# Changing a minibinder against a Streptomyces DUF5753 protein

The surface this minibinder covered on its target, a DUF5753 domain-containing protein from Streptomyces, was a patchwork of loops and helices, with aromatic and aliphatic side chains bordered by charged ones. All structures and binding outcomes here were computed, and none was measured.

Target sequence: MDKAGNTAGVYARRHDDLFRQDYPDWFKPYADLEQGATAIVSYSSILIEGLAQTEEYAAAVFRAGHPTETEDEIRARVELRVQRQQILNRTSPPRLWMIVTESVLRMGVGGAEVMRGQLEHLAKLSERPNVTLQIHRARDGAPPTHLPFILLTVDGHQVAYSESWVGGGSVDRSTEAIAKTAEVCDHLRMTAASAQDSLDLLRSLAQQQGADE

Starting binder, 93 residues: GDDDEELIKAYLEYLESKAKELLEELEKYKEEGDEEKMEEAADKFFSVLFAILAAALRSEHYDKAKKIFRKALKKFFDILGGGKFSFFFSLYP

Co-folded model of the target and the binder:
Amino acid sequence: MDKAGNTAGVYARRHDDLFRQDYPDWFKPYADLEQGATAIVSYSSILIEGLAQTEEYAAAVFRAGHPTETEDEIRARVELRVQRQQILNRTSPPRLWMIVTESVLRMGVGGAEVMRGQLEHLAKLSERPNVTLQIHRARDGAPPTHLPFILLTVDGHQVAYSESWVGGGSVDRSTEAIAKTAEVCDHLRMTAASAQDSLDLLRSLAQQQGADE
Amino acid sequence: GDDDEELIKAYLEYLESKAKELLEELEKYKEEGDEEKMEEAADKFFSVLFAILAAALRSEHYDKAKKIFRKALKKFFDILGGGKFSFFFSLYP
Repeated sequence: MDKAGNTAGVYARRHDDLFRQDYPDWFKPYADLEQGATAIVSYSSILIEGLAQTEEYAAAVFRAGHPTETEDEIRARVELRVQRQQILNRTSPPRLWMIVTESVLRMGVGGAEVMRGQLEHLAKLSERPNVTLQIHRARDGAPPTHLPFILLTVDGHQVAYSESWVGGGSVDRSTEAIAKTAEVCDHLRMTAASAQDSLDLLRSLAQQQGADE
Repeated sequence: GDDDEELIKAYLEYLESKAKELLEELEKYKEEGDEEKMEEAADKFFSVLFAILAAALRSEHYDKAKKIFRKALKKFFDILGGGKFSFFFSLYP
């Protein structure tokens, strides 16, 4: 990787490799919609919402999902995810409502230190005026679905994003899909812990990291 | 009492066995390229993971259940990682 005599070609290629990290074709439409969203509701049932991930947590996720990639390739994925998160720092950021299952918060992705930092980050995000976070606790019963989804508001209209375990994700603009997703979202909002109880639980879980190891 | 804790322990061992079975099915269906069966196995697997957590939080077996939960989930990610089945990037927009 060292530059040799004439480094312009090698350096430029290295930069191009880092910036040419491609989203899957199915994800590009979602990423564009996300950039223009005024409101985002997400249900995180497997892993924490990407807009709320720390770099360390995201790296652990990407390593698990891409076990044959090099550290440089993983870093590029993390950088792309961090870049997406900048919508939260805009002058007029979207409203973000996250519903996270307790199981996700207890999965231990990346180990205790990574999870502690991730849980502390969620607690800080939830204190922002544009962010609401609720935890669906295990004591609240089985959730209505185990698959994550996102409901976006873009230009006054809603768009549903959902994933399957195997087939990837899809964006759906149909009235029927949006209505079904909104119904599940309403159920989750009503049954999950309050925002304050959720923040208290987040802080307790963060403090518990490492004590159980 | 003691009978309740032994029942929860036995239930957790049953759930661990079911999780391992579903992971084996998932790996088999992945090798066969049967995405519908993979989808079904994955959904059942997460139902079992939820049950493990729910049972553990009501008992003194939380540390054991947490280890079962984490080990099973790691295997799940290992099976679905790589190639066209690395859609975990897609699960976490």

At the start, the binder's second helix lay against target His146, Trp165 and Val166. Its third helix met target Arg106, Met107 and Asp212, and its C-terminal end reached target Phe27 and Arg81.

## Design 1: A42K, D43Y, K66E, F69Y

This design was predicted to bind far more weakly than the running best, the starting binder. Binder Ala42 and Asp43 had contacted target Trp165, Lys66 had paired with target Asp212, and Phe69 had rested against target Ser103 and Met107. The variant could not be placed reliably, so crowding at the tryptophan and repulsion from the aspartate remained only possibilities.

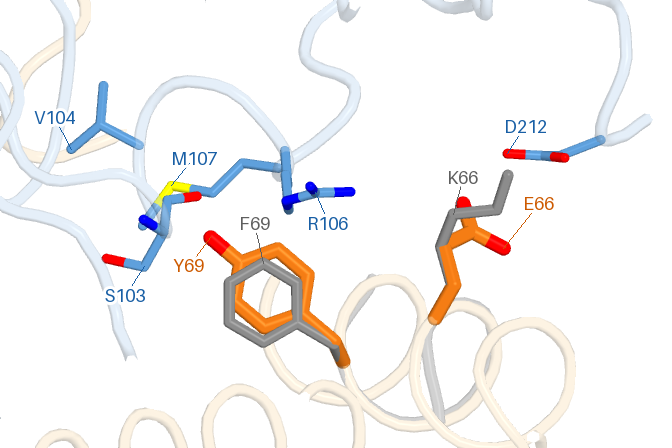
F69Y and K66E, overlaid on the earlier pose near target Ser103, Met107 and Asp212, with old side chains gray, new ones orange and target residues blue. These views use one predicted model apiece and draw its polar contacts as dashes; only those that persist from model to model count as bonds in the text.

## Design 2: F46M, V48T, D63K

Versus the running best, this variant was modelled as the stronger binder, and its changes were kept. In a shifted pose, binder Met46 retained target His146 and Trp165 but lost Ile46, while position 48 still had no lasting contact. D63K removed a negative charge beside target Asp212, plausibly relieving repulsion, though no change was tested alone.

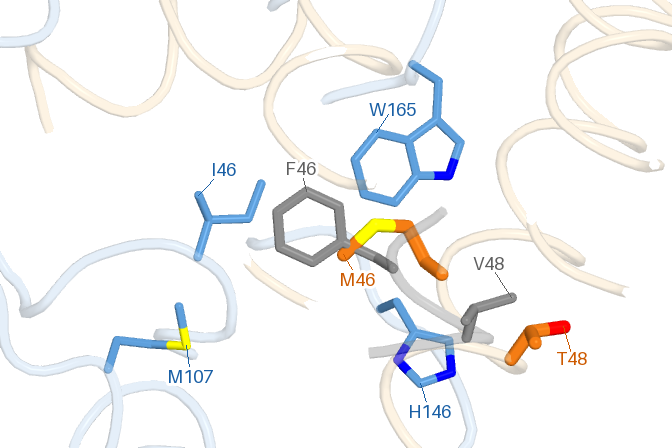
F46M and V48T, with target Ile46, Met107, His146 and Trp165.

## Design 3: K66E, F85L, F87A

The computed verdict was an equivalent binder, so design 2 stayed. Reversing the charge at binder position 66 exchanged a salt bridge to target Glu213 for one to Arg106. Binder positions 85 and 87 let go of target Val166 and Ile46, suggesting that those contacts were dispensable or compensated.

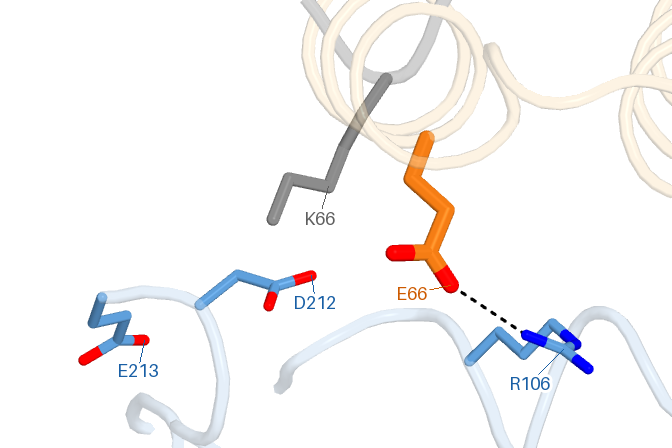
K66E, with target Arg106, Asp212 and Glu213.

## Design 4: A42F, F50M, F69H, Y92L

In the prediction, these changes appeared to compromise binding. Binder Phe42 reached more of the target, His69 hydrogen-bonded to target Ser103, and Leu92 found target Val61 and Phe62. However, the pose moved, binder Met50 kept only target Ala138, and binder Glu39 lost its bond to the target's Trp165 backbone. The bulky ring at 42 may have displaced the helix.

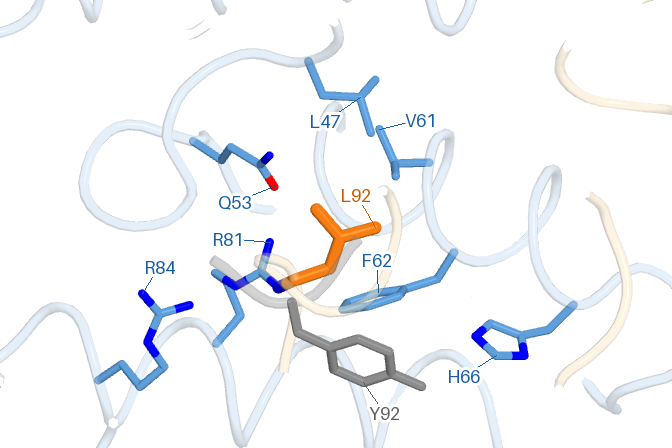
Y92L, with target Val61, Phe62 and Arg81.

## Design 5: E39M, L53V, L91A, P93W

This binder was expected to bind far more weakly than the running best. Binder Glu39 had hydrogen-bonded to the backbone of target Trp165 and Val166, a role methionine fills poorly. Binder Leu53, Leu91 and Pro93 had contacted target residues including Ser103, Arg81 and Phe27, respectively. With no trustworthy placement of the variant, the cause stayed uncertain.

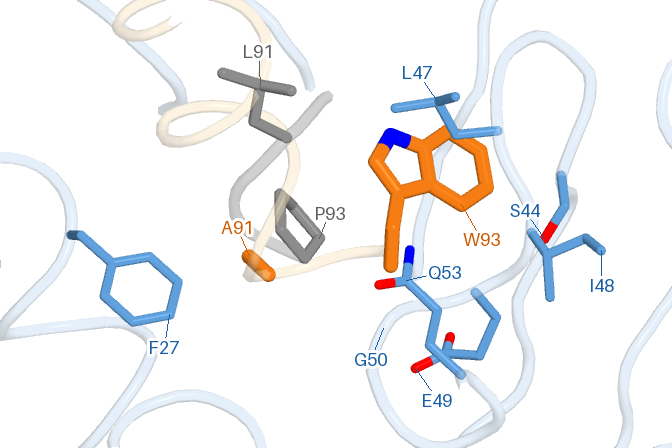
P93W and L91A, with target Phe27, Leu47 and Gly50.

## Design 6: E35Y, E39G, D43N, Y62H

Against the running best, this variant was predicted to be the weaker binder. Binder Tyr35 kept target Val166 and Asn43 hydrogen-bonded to target Trp165, but position 62 lost target Asp212 and the pose changed. Binder Gly39, lacking a side chain, gave up the bonds to the target backbone, a likely cost.

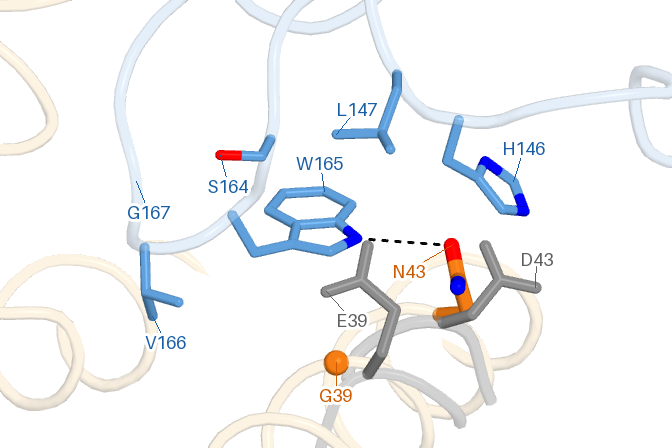
E39G and D43N, with target Ser164, Trp165 and Val166.

## Design 7: D43V, F50Y, F89M

The modelled verdict was an impaired binder. Binder Val43 only grazed target Trp165, and position 89 moved from target Trp26 to Ile46 and Leu47. In the altered pose, binder Tyr50 kept target Pro143 and His146 but lost Ala138, Gly141 and Ala142, perhaps because its hydroxyl fitted poorly against that small-residue patch.

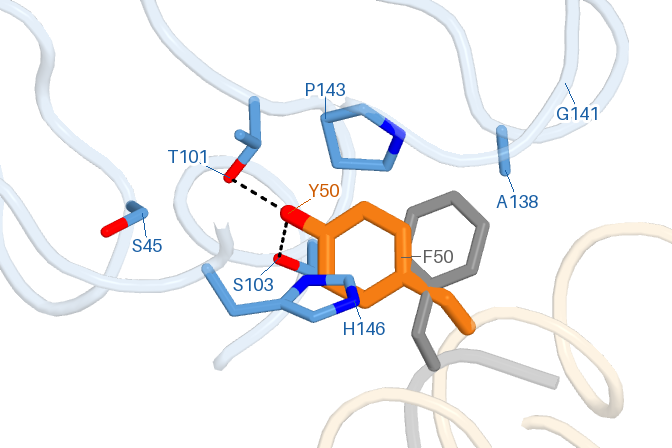
F50Y, with target Ala138, Gly141, Pro143 and His146.

## Design 8: A54S, L57F, R70E

As computed, these changes appeared to weaken binding. Binder Ser54 settled against target Ala138, position 57 moved from target Arg106 to Arg139, and Glu70 stayed peripheral. Binder Arg58 now sat near target Arg139, and binder Phe50 lost target Gly141 and Ala142. Repulsion and looser packing may both have contributed.

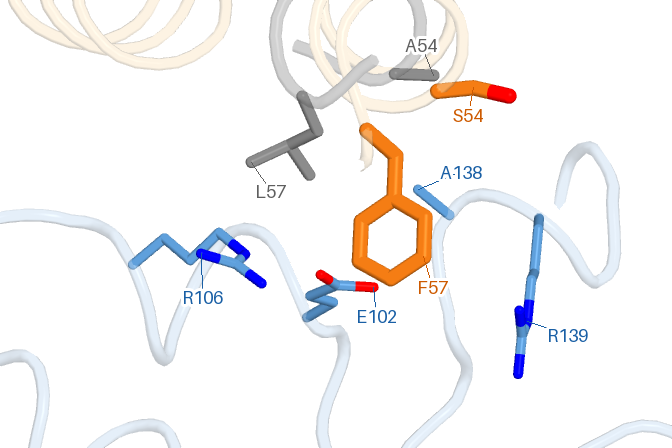
L57F and A54S, with target Arg106, Ala138 and Arg139.

## Design 9: S47D, F69H, F88L, P93N

This design was predicted to bind more strongly than the running best, design 2, and replaced it. Binder Asp47 kept the hydrogen bond to target His146, now with a charged acceptor. Binder His69 traded packing against target Met107 for a hydrogen bond to Ser103. Binder Leu88 met target Glu163, while position 93 left target Phe27 and Gly50 for a backbone bond to Gly65. Better polar pairing may have helped, but the credit belonged to the set.

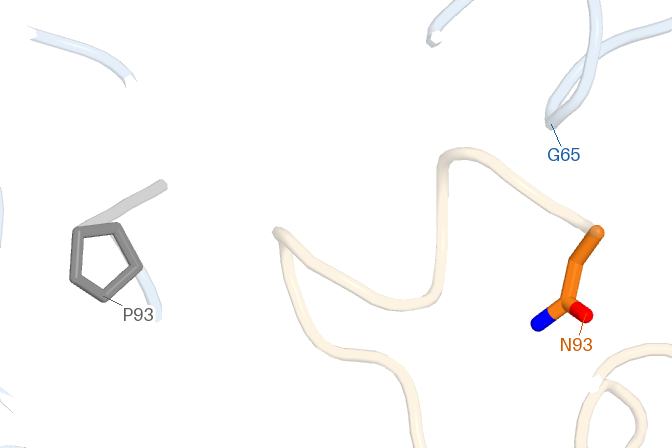
P93N near target Gly65, with the old binder overlaid on the new pose.

## Design 10: D43F, K63H, F85M

Versus the running best, this variant was computed to be the weaker binder. Binder His63 added a hydrogen bond to target Asp212, and position 85 remained without a stable partner. Binder Phe43 touched target His146 but could not keep aspartate's hydrogen bond to target Trp165, possibly the more valuable interaction.

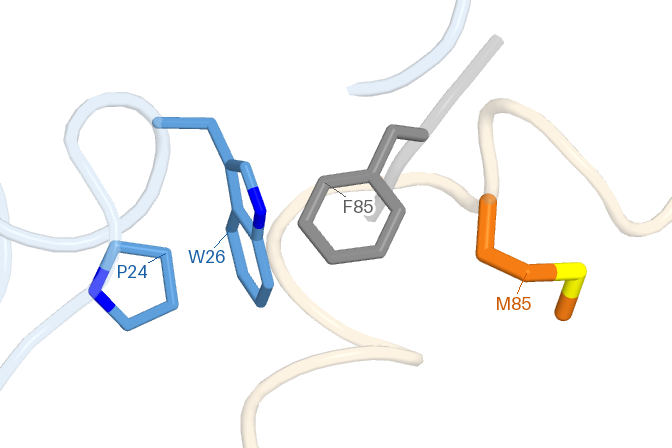
F85M, with target Pro24 and Trp26.

## Design 11: D47G, F77I, F87Y, F89W

The predicted verdict was an impaired binder. Binder Gly47 lost the hydrogen bond to target His146. The replaced phenylalanines also surrendered target contacts: 77 with Ile46, 87 with Trp26 and Tyr161, and 89 with Trp165. These polar and hydrophobic losses could not be weighed separately.

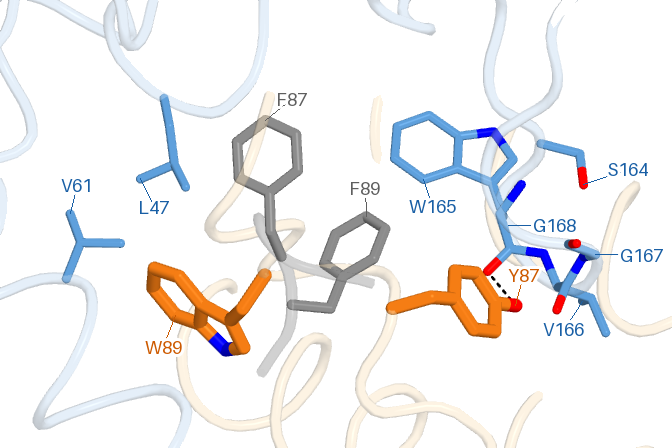
F87Y and F89W near target Leu47 and Trp165, with the old binder overlaid on the new pose.

## Design 12: E39F, D43L, F50H, L91I

In the model, these changes appeared to compromise binding severely. Binder His50 and Ile91 gained hydrogen bonds to target Gly141 and Arg81, respectively. But replacing binder Glu39 and Asp43 with hydrophobic residues erased their hydrogen bonds to the target's Ser164–Val166 loop. The pose shifted, and binder Glu35, Met38 and Ala42 lost contacts there too, suggesting that an anchor had come loose.

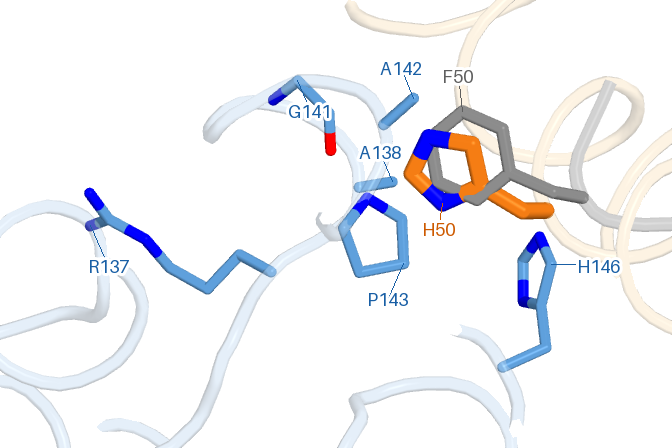
F50H, with target Ala138, Gly141, Ala142 and Pro143.

## Design 13: L80F, K84R, N93H

This binder was expected to bind more weakly than the running best. Binder Phe80 stayed against target Trp165, Arg84 remained marginal, and His93 left target Gly65 for Phe27, Tyr30, Gly50 and Arg84. Although binder Leu91 lost target Phe62, the contacts did not clearly explain the decline.

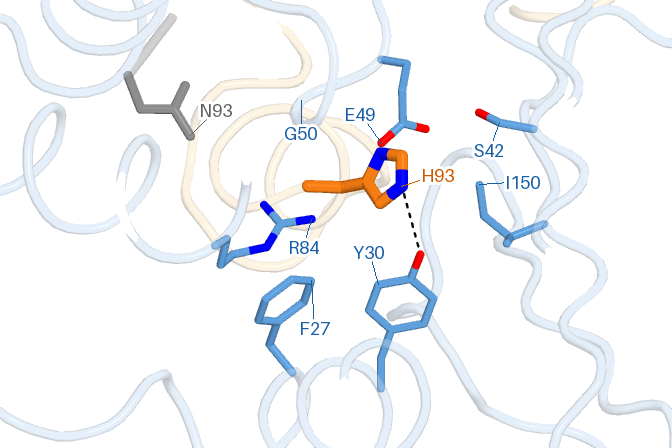
N93H near target Phe27, Tyr30 and Gly50, with the old binder overlaid on the new pose.

## Design 14: K44E, F50M, L57E, Y92L

Compared with the running best, this variant was predicted to be the stronger binder, and it was carried forward. Binder Glu57 formed a salt bridge with target Arg139, while Glu44 had no steady partner. In a shifted pose, binder Met50 lay against target Ala138, Pro143 and His146, and Leu92 against target Phe62. F50M and Y92L had also appeared in the unsuccessful design 4, so the salt bridge or the different surrounding residues may have made the difference.

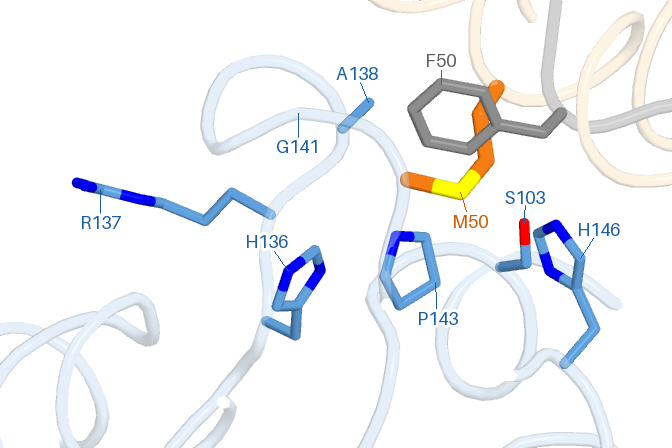
F50M, with target Ala138, Pro143 and His146.

## Design 15: Y11K, Y62E, L73M

The computed verdict was an equally good binder, and the running best stayed. Binder position 11 remained off the interface, and Met73 preserved contact with target Met107. Binder Glu62 lost tyrosine's hydrogen bonds to target Glu102 and Arg106, which perhaps mattered little or were offset by new packing elsewhere.

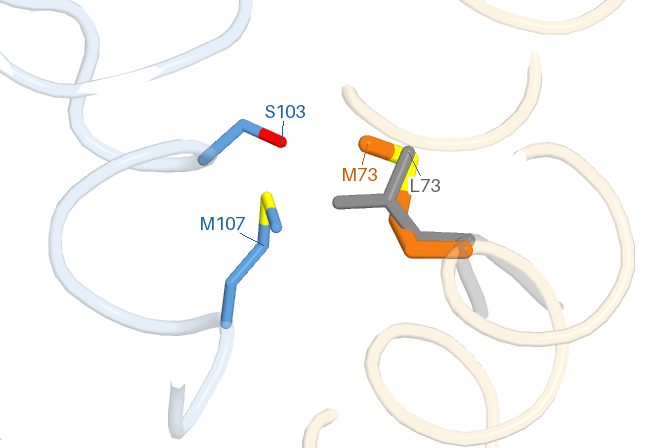
L73M, with target Ser103 and Met107.

## The final design

The overall best was design 14, which combined its own changes with those of designs 2 and 9. It was predicted to bind far better than the start, with a confidently modelled interface.

Final sequence: GDDDEELIKAYLEYLESKAKELLEELEKYKEEGDEEKMEEAADEFMDTLMAILAAAERSEHYKKAKKIHRKALKKFFDILGGGKFSFLFSLLN

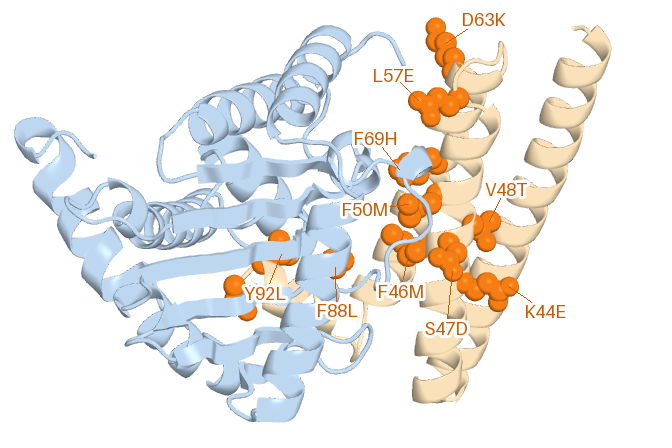
The final complex, with the target pale blue, the binder pale orange and side chains differing from the start as orange spheres.

## What this target wants from a binder

The predictions favored a second helix anchored by acidic side chains: binder Glu39 at the backbone of target Trp165 and Val166, Asp43 at target Trp165, and Asp47 at target His146. Nonpolar binder residues filled in around them, with a small Ala42, Met46, Leu53, and methionine or phenylalanine at 50.

Beyond that helix, the favored sets paired binder Glu57 with target Arg139, offered His69 to target Ser103, and removed the acid at 63 near target Asp212. Hydrophobic binder residues at 73, 77, 80 and 92 covered target Met107, Ile46, Trp165 and Phe62.

The predictions disfavored every design that replaced binder Glu39 or Asp43, enlarged Ala42, or put glycine at 47 or a polar ring at 50. Because changes always came in groups, these preferences remained inferences about individual positions.